# An antibody Fv against RsfS, mutation by mutation

The target was the ribosomal silencing factor RsfS from Bacillota.

Target sequence: MEKILDLILEAVDNKHGKDTVHIALTDAFTDHFIITTGNSPAQTQAIADEVERVMGKENIYVEQREGYREGSWILLDFGNIILHVFLPEQRQYYSLEKLWQ

Starting Fv (numbered sequentially along each chain, with H: for heavy, L: for light and no prefix for target residues): VH: DVQLQESGPSLVKPSQTLSLTCSVTGDTEGHVAWSWIRKFPGNRLEYMGYVFYEILRRYNPSLKSRISITRDTSKNQYYLDLNSVTTEDTATYYCANGNLVYWGQGTLVTVSA VL: DIVLTQSPATLSVTPGNSVSLSCRASQSVSSKLHWYQQKSHESPRLLIKAASTRLSGIPSRFSGSGSGTDFTLSINSVETEDFGMYFCQQNSNAQVTFGGGTKLEIK

The two are predicted to dock like this:
Amino acid sequence: MEKILDLILEAVDNKHGKDTVHIALTDAFTDHFIITTGNSPAQTQAIADEVERVMGKENIYVEQREGYREGSWILLDFGNIILHVFLPEQRQYYSLEKLWQ
Amino acid sequence: DVQLQESGPSLVKPSQTLSLTCSVTGDTEGHVAWSWIRKFPGNRLEYMGYVFYEILRRYNPSLKSRISITRDTSKNQYYLDLNSVTTEDTATYYCANGNLVYWGQGTLVTVSA
Amino acid sequence: DIVLTQSPATLSVTPGNSVSLSCRASQSVSSKLHWYQQKSHESPRLLIKAASTRLSGIPSRFSGSGSGTDFTLSINSVETEDFGMYFCQQNSNAQVTFGGGTKLEIK
Repeated sequence: MEKILDLILEAVDNKHGKDTVHIALTDAFTDHFIITTGNSPAQTQAIADEVERVMGKENIYVEQREGYREGSWILLDFGNIILHVFLPEQRQYYSLEKLWQ
Repeated sequence: DVQLQESGPSLVKPSQTLSLTCSVTGDTEGHVAWSWIRKFPGNRLEYMGYVFYEILRRYNPSLKSRISITRDTSKNQYYLDLNSVTTEDTATYYCANGNLVYWGQGTLVTVSA
Repeated sequence: DIVLTQSPATLSVTPGNSVSLSCRASQSVSSKLHWYQQKSHESPRLLIKAASTRLSGIPSRFSGSGSGTDFTLSINSVETEDFGMYFCQQNSNAQVTFGGGTKLEIK
């Protein structure tokens, strides 16, 4: 698990994701959130693409993908890990970090 | 003080779709994930699935070909549709928030010819 | 699939005595194990989350312990209001399953 989380964080950083956080969830519908920010839809898509590419090398495939085409909030559901890639305005509006603090 | 209430039919015929509504009031904390759970005769509980906002859904694999959970944010409601029911789907159905702290009162649904 | 096995199925106790309820997981759930009480005609009520954290408003006579595969709910000095069903629930690996329950009844 820690290896997989580190690979995702590295992939996000390689595509210049900003303000990246990891939340370990204890009593929720999944185990981990990774939340990051891209400055444009093209960058949010590039971050998501790189994470999927890296995870594919580990034979871990996305179960559900939402918001990719619009690029304002991309959600990649890998089962026990959910990646959120936001534009800045959408990140502030949804404030997912507050839900488990 | 979050309050959840299930509504829908108490009797459904085999092969039909069971459709239930959960109405949410008093959610000042802004919960974003909502679940359905059912309790069979004999006290067995089964988690059915959840919806996260209106976009992410995850279902119990035993139900995934028959189940749909959706949410209408404008009405503060979310819904369960269970297709092609049999008498084995007779249960008390509960709605709850995502971390299963707040539960509705439950509604008994009987599937019978 | 993670199976939770609760034992005993029924536990008869005289009020004032203490009891322990067991929940065993088929594989490790770490500390992602939670305890619920359900009285007749009521919804389940969360008592203990994450193996040992008692929720606000839950009497101190309830406590939880364990990690991995073996978990215990303890009730010190059972009161008449405590009779009913008790369920464990786990949420490891994005799965949610419940145990079969233990009925706590008056002896």

All structures and changes in binding described here were predicted by computation, and none was measured.

## Variant 1: H:F52L, H:Y53F and H:I55V

In CDR-H2, H:F52 lay against F29, F33, W73, L75 and H84, H:Y53 met W73, Y94 and L96, and H:I55 touched W73. The triple mutant ranked lower than the starting design, which remained the incumbent.

H:L52 kept only F29, H:F53 preserved the tyrosine's contacts, and H:V55 touched E66 instead of W73. Removing a ring from a largely aromatic patch was the likeliest cost, though this variant could not separate the mutations.

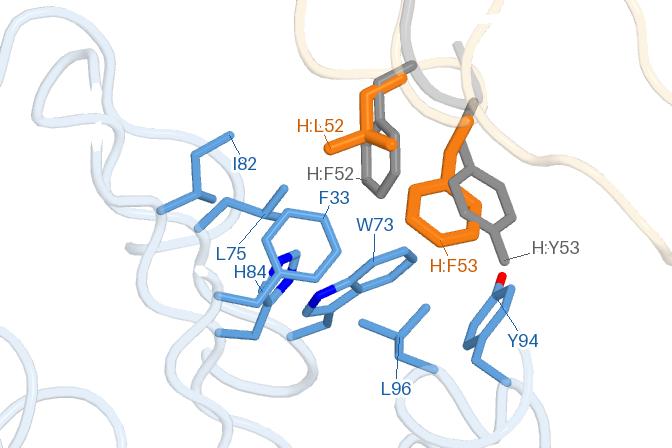
H:F52L and H:Y53F near F33, W73, L75, H84 and Y94, with old side chains in gray, new ones in orange and target residues in blue. Here and below, any dashes link polar atoms that lie close in one sampled model; a bond that most other predictions lack is treated as absent in the text.

## Variant 2: H:I55K

Here the isoleucine touching W73 became lysine. The ranking was essentially unchanged, and the starting design stayed.

The lysine reached both W73 and L75, its long aliphatic stem plausibly standing in for isoleucine. Contacts shifted elsewhere too, with gains at A28 and the loss of the salt bridge between L:K49 and D27.

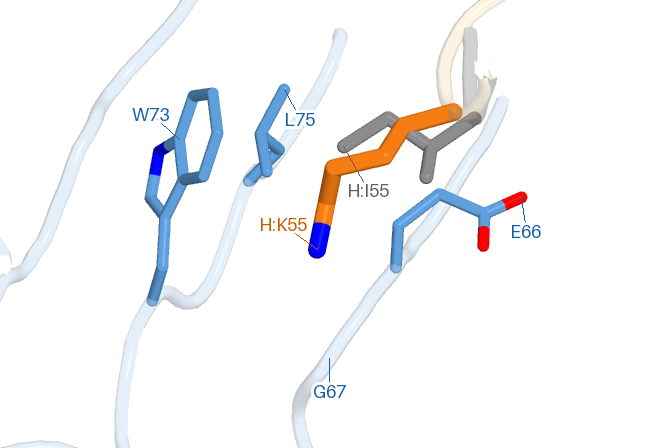
H:I55K beside E66, G67, W73 and L75.

## Variant 3: H:G30N, H:V32W and H:I55K

In CDR-H1, H:G30 only grazed L99, while H:V32 rested against it. Both were mutated along with H:I55, the neighbor of W73. This combination was expected to be a stronger binder and became the incumbent.

H:W32 spanned F29, L99 and W100, whereas H:N30 remained marginal. H:K55 contacted E66, W73 and L75 and hydrogen-bonded to the W73 backbone. Since the lysine alone had been neutral, extra hydrophobic burial by the tryptophan was an attractive explanation, but it was not isolated.

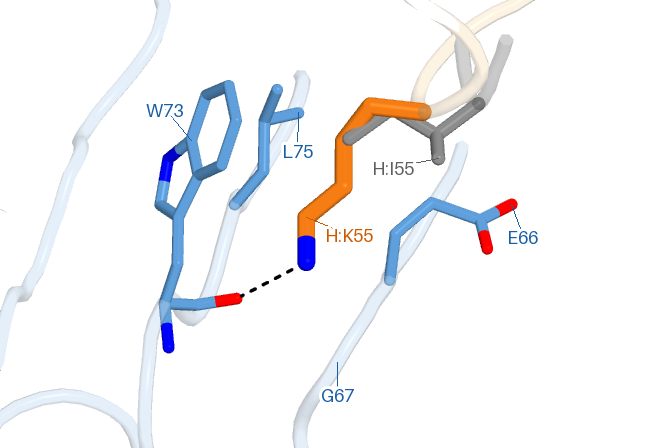
H:I55K with E66, G67, W73 and L75 around it.

## Variant 4: H:H31F

H:H31, in CDR-H1, had no persistent contact with the target. With phenylalanine there, the design ranked higher, and the mutation was carried forward.

The new ring made no lasting contact either, and H:R58 lost a salt bridge to E63. The contacts did not explain the gain.

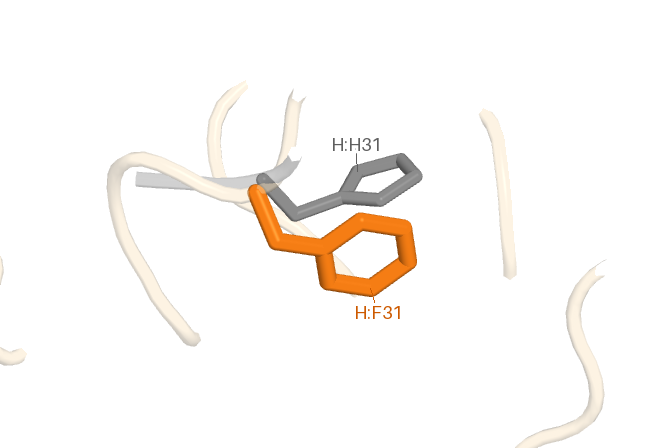
H:H31F, with no target residue close enough to be drawn.

## Variant 5: H:Y50F

This mutation removed the hydroxyl from a CDR-H2 tyrosine that sat against F29. The result was expected to be a stronger binder and took over as the incumbent.

H:F50 still met F29, which gained a contact with H:L56 and lost one with H:A33. The hydroxyl had made no hydrogen bond to the target, so a fully nonpolar ring may have suited this spot better.

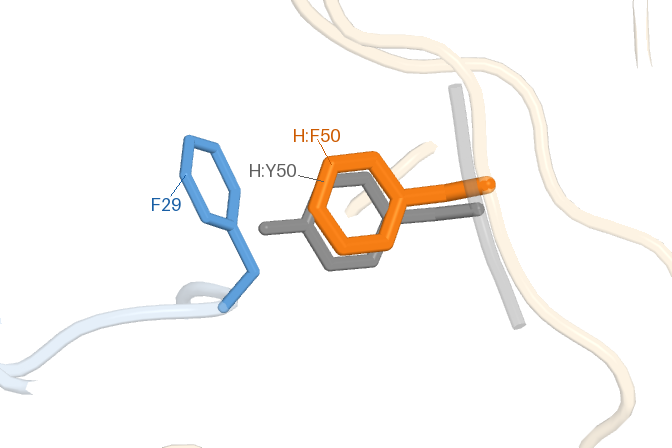
H:Y50F next to F29.

## Variant 6: H:N99Q

H:N99, in CDR-H3, lay against D27. Lengthening it to glutamine gave a design that ranked lower, so the asparagine stayed.

H:Q99 merely brushed D27, L99 and W100, and L:N91 also lost a contact with D27. The shorter amide probably fitted better beside this target loop.

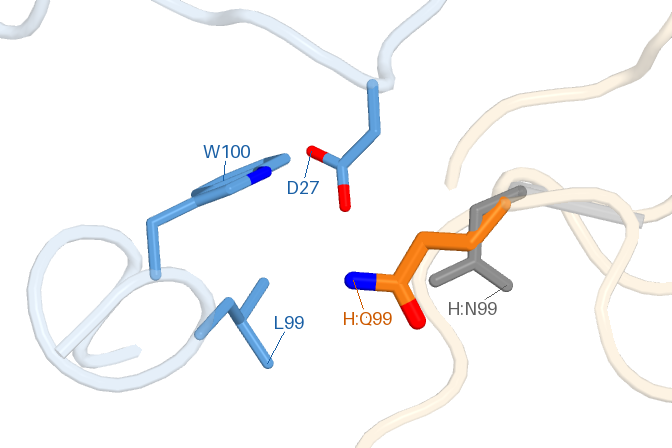
H:N99Q near D27, L99 and W100.

## Variant 7: H:L56V

The CDR-H2 leucine replaced here touched F29, Q64, L75 and D77. The valine variant was expected to be a much weaker binder than the incumbent.

Only the L75 contact survived. Valine is also hydrophobic, but it is shorter and branches close to the backbone, so it apparently could not reach across this surface.

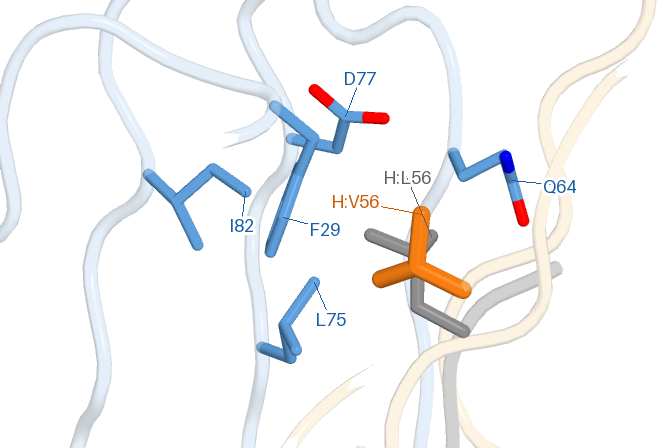
H:L56V among F29, Q64, L75, D77 and I82.

## Variant 8: H:Y53W, H:L56F and H:N99K

Larger side chains replaced H:Y53 (against W73, Y94 and L96), H:L56 (against F29, Q64, L75 and D77) and H:N99 (against D27). Together they ranked lower and were dropped.

H:W53 lost L96, and H:W32 lost A28. Yet H:F56 kept the leucine's partners and added I82, while H:K99 kept D27, added W100 and hydrogen-bonded to the L99 backbone. The added bulk may have fitted poorly, but no single mutation could be blamed.

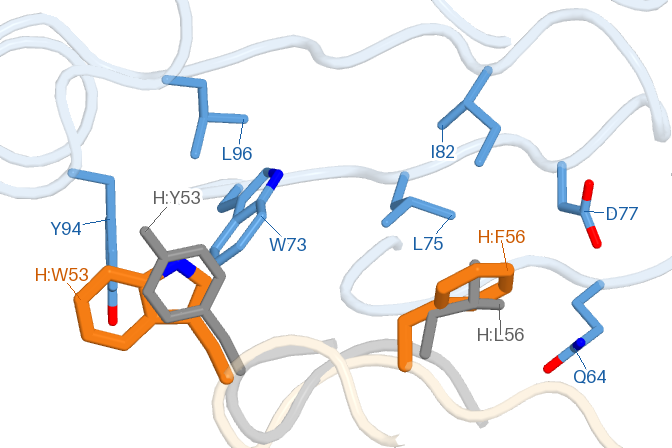
H:L56F and H:Y53W with Q64, W73, L75, D77, I82, Y94 and L96.

## Variant 9: H:N30W, H:Y53I and H:R58V

H:N30 was at the fringe of L99, and H:Y53 met W73, Y94 and L96. H:R58, in CDR-H2, formed a salt bridge with D77 and hydrogen bonds to the backbones of F29 and G79. Mutating all three sent the design far below the incumbent in rank.

H:W30 stayed peripheral, H:I53 retained only Y94, and H:V58 just skimmed Q64. Losing both an aromatic contact surface and the arginine's polar network probably accounted for the drop.

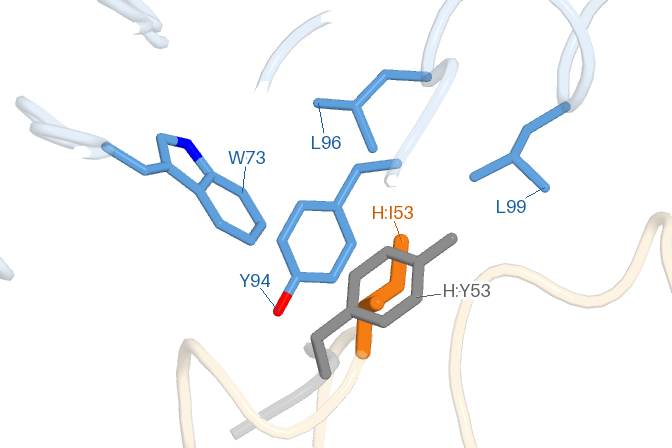
H:Y53I near W73, Y94, L96 and L99.

## Variant 10: H:F50V, H:Y53L and H:R57T

Within CDR-H2, H:F50 touched F29, H:Y53 lay against W73, Y94 and L96, and H:R57 hydrogen-bonded through its backbone to Q64. This variant was expected to be a far weaker binder and was set aside.

H:V50 still touched F29, and H:T57 kept the backbone bond, which needs no particular side chain. H:L53 held only W73. That was the clearest loss, although shrinking H:F50 may also have mattered.

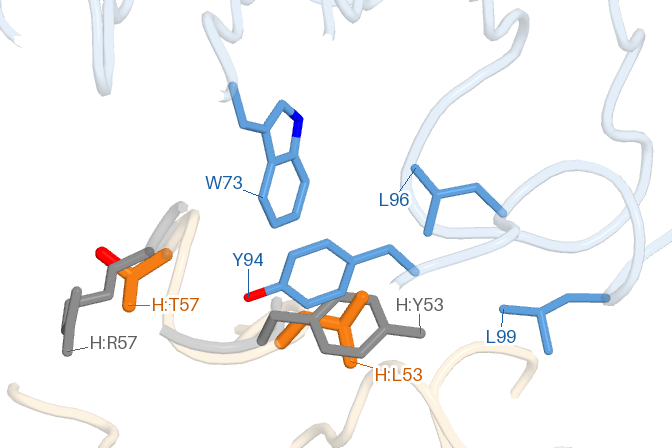
H:Y53L and H:R57T, shown with W73, Y94, L96 and L99.

## Variant 11: H:W32F, L:N93R and L:A94L

H:W32 covered A28, F29, L99 and W100. In CDR-L3, L:N93 loosely approached D31 and N80, as did L:A94, which also grazed F29 and G79. The design ranked lower, leaving the incumbent in place.

H:F32 lost A28, L:L94 settled against G79, and L:R93 found no stable partner despite the nearby acidic D31. L:K32 also lost its hold on L25 and T26, and H:N99 on D27. A looser grip on this loop may have outweighed the restored salt bridge from L:K49 to D27.

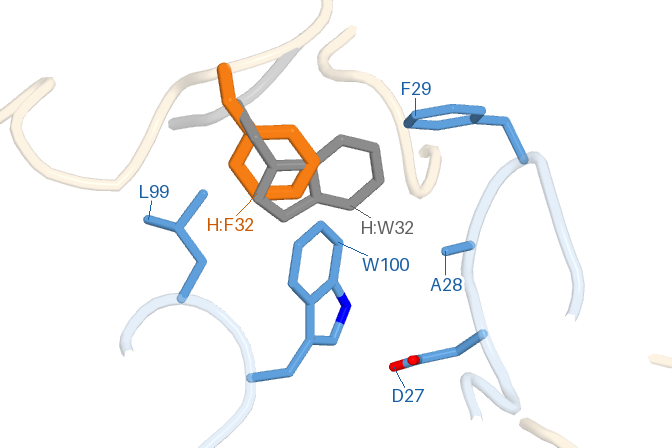
H:W32F beside D27, A28, F29, L99 and W100.

## Variant 12: H:W32L, H:Y53L and H:R57E

Leucines replaced H:W32, which spanned A28, F29, L99 and W100, and H:Y53, which met W73, Y94 and L96. H:R57, backbone-bonded to Q64, became glutamate. A weaker binder was the expectation, and none of these mutations was kept.

H:L32 gave up A28 and F29, and H:L53 gave up L96, while the Q64 bond survived the charge reversal. The leucines seemed too small to cover what the rings had covered.

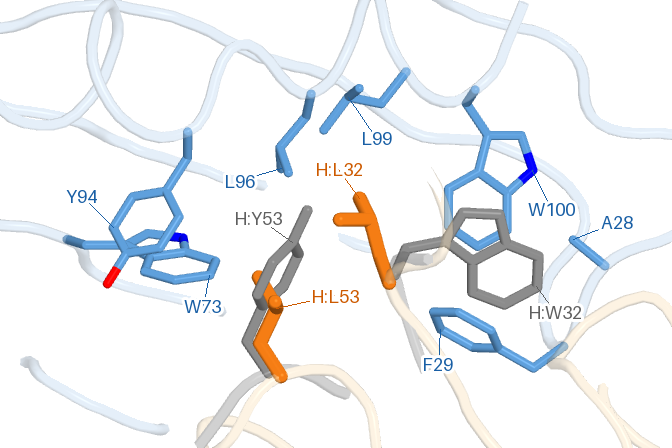
H:W32L and H:Y53L with A28, F29, W73, Y94, L96, L99 and W100.

## Variant 13: H:Y53H

This time the tyrosine against W73, Y94 and L96 was mutated alone. Histidine ranked far lower than the incumbent.

It retained W73 and Y94 but missed L96. A smaller, more polar ring was presumably a poor match for this hydrophobic surface.

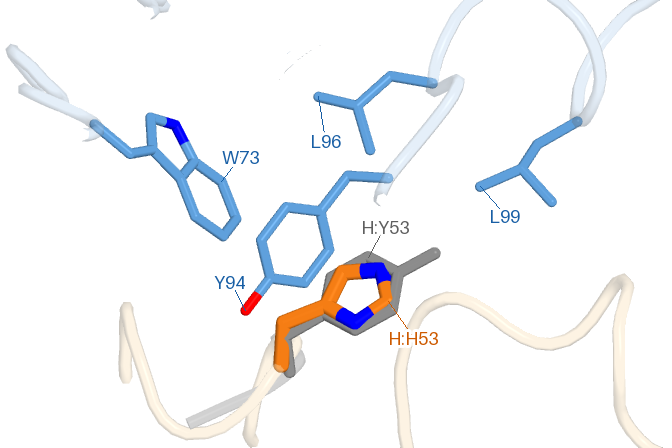
H:Y53H near W73, Y94, L96 and L99.

## Variant 14: H:F52L

In the incumbent, H:F52 contacted F29, F33, W73, L75, H84 and L96. With leucine as the sole mutation, the design was expected to be a much weaker binder and was discarded.

H:L52 made only glancing contact with L75 and H84, and H:L56 lost F29. The broad, flat ring appeared necessary to fill this site, which supported the suspicion raised by variant 1.

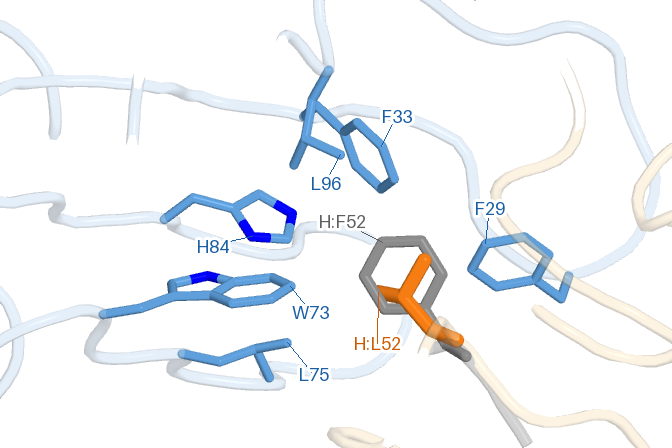
H:F52L among F29, F33, W73, L75, H84 and L96.

## Variant 15: H:Y53N

Asparagine took the place of the tyrosine that linked W73 with Y94 and L96. The design fell far in rank, and the incumbent stood.

Only W73 remained in contact. Every replacement here except phenylalanine had lost L96, suggesting that the site called for a ring of tyrosine's shape and reach.

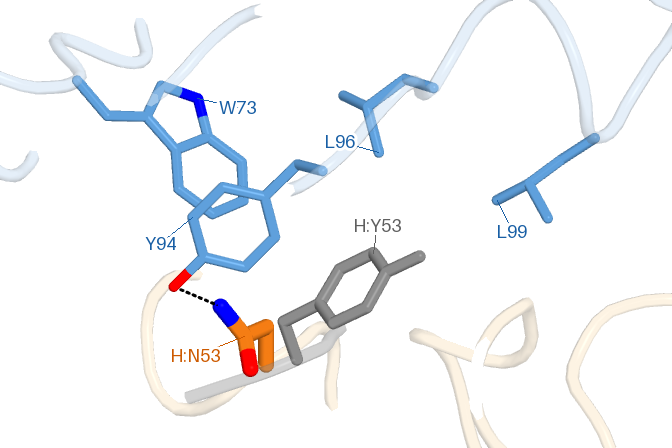
H:Y53N alongside W73, Y94, L96 and L99.

## Variant 16: H:R58Y

H:R58 paired with D77 and hydrogen-bonded to the F29 and G79 backbones. Its tyrosine mutant was expected to be a far weaker binder and was not adopted.

H:Y58 touched F29 and hydrogen-bonded to D77, but the salt bridge and both backbone bonds were gone. As with valine in variant 9, a neutral side chain apparently could not replace arginine's charge and multiple hydrogen-bond donors.

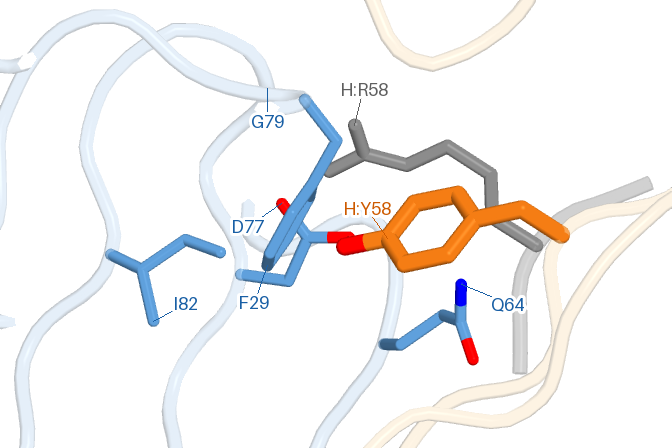
H:R58Y with F29, Q64, D77, G79 and I82.

## The final design and what RsfS wants

The best design was variant 5, carrying H:G30N, H:H31F, H:V32W, H:Y50F and H:I55K with an unchanged light chain. It ranked far higher than the start, and its interface was predicted with confidence.

Final sequences: VH: DVQLQESGPSLVKPSQTLSLTCSVTGDTENFWAWSWIRKFPGNRLEYMGFVFYEKLRRYNPSLKSRISITRDTSKNQYYLDLNSVTTEDTATYYCANGNLVYWGQGTLVTVSA VL: DIVLTQSPATLSVTPGNSVSLSCRASQSVSSKLHWYQQKSHESPRLLIKAASTRLSGIPSRFSGSGSGTDFTLSINSVETEDFGMYFCQQNSNAQVTFGGGTKLEIK

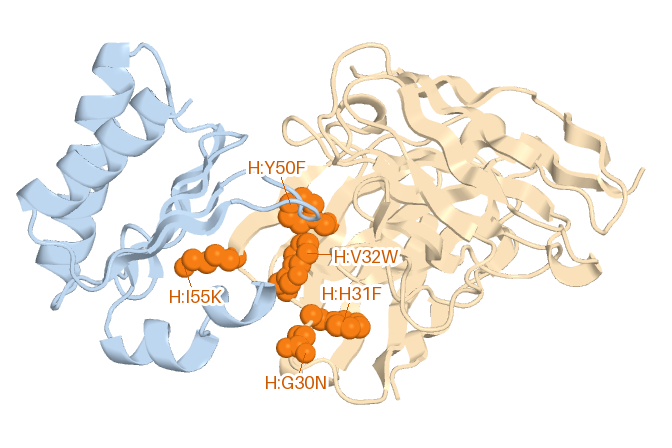
The final complex, with the target in pale blue, the binder in pale orange and side chains that differ from the start as orange spheres.

The predictions favored an aromatic core: H:F52 in the site formed by F29, F33, W73, L75 and H84, H:Y53 reaching from W73 to Y94 and L96, and H:F50 beside F29. H:W32 bridged F29 to L99 and W100, though it was never tested alone. H:F31 helped without a visible contact.

Around that core, they favored leucine's reach at H:L56, arginine at H:R58 for D77 and the nearby backbone, and the short amide of H:N99 beside D27. Lysine was tolerated at H:55, and H:57 bonded through its backbone. L:K32, L:H34 and L:N91 held the target loop from L25 to D31, but were never mutated.

The changes to avoid, by these predictions, were smaller side chains at H:52, H:53 or H:56, the loss of arginine at H:58, and a longer amide at H:99. Extra bulk was not reliably helpful even when it added contacts.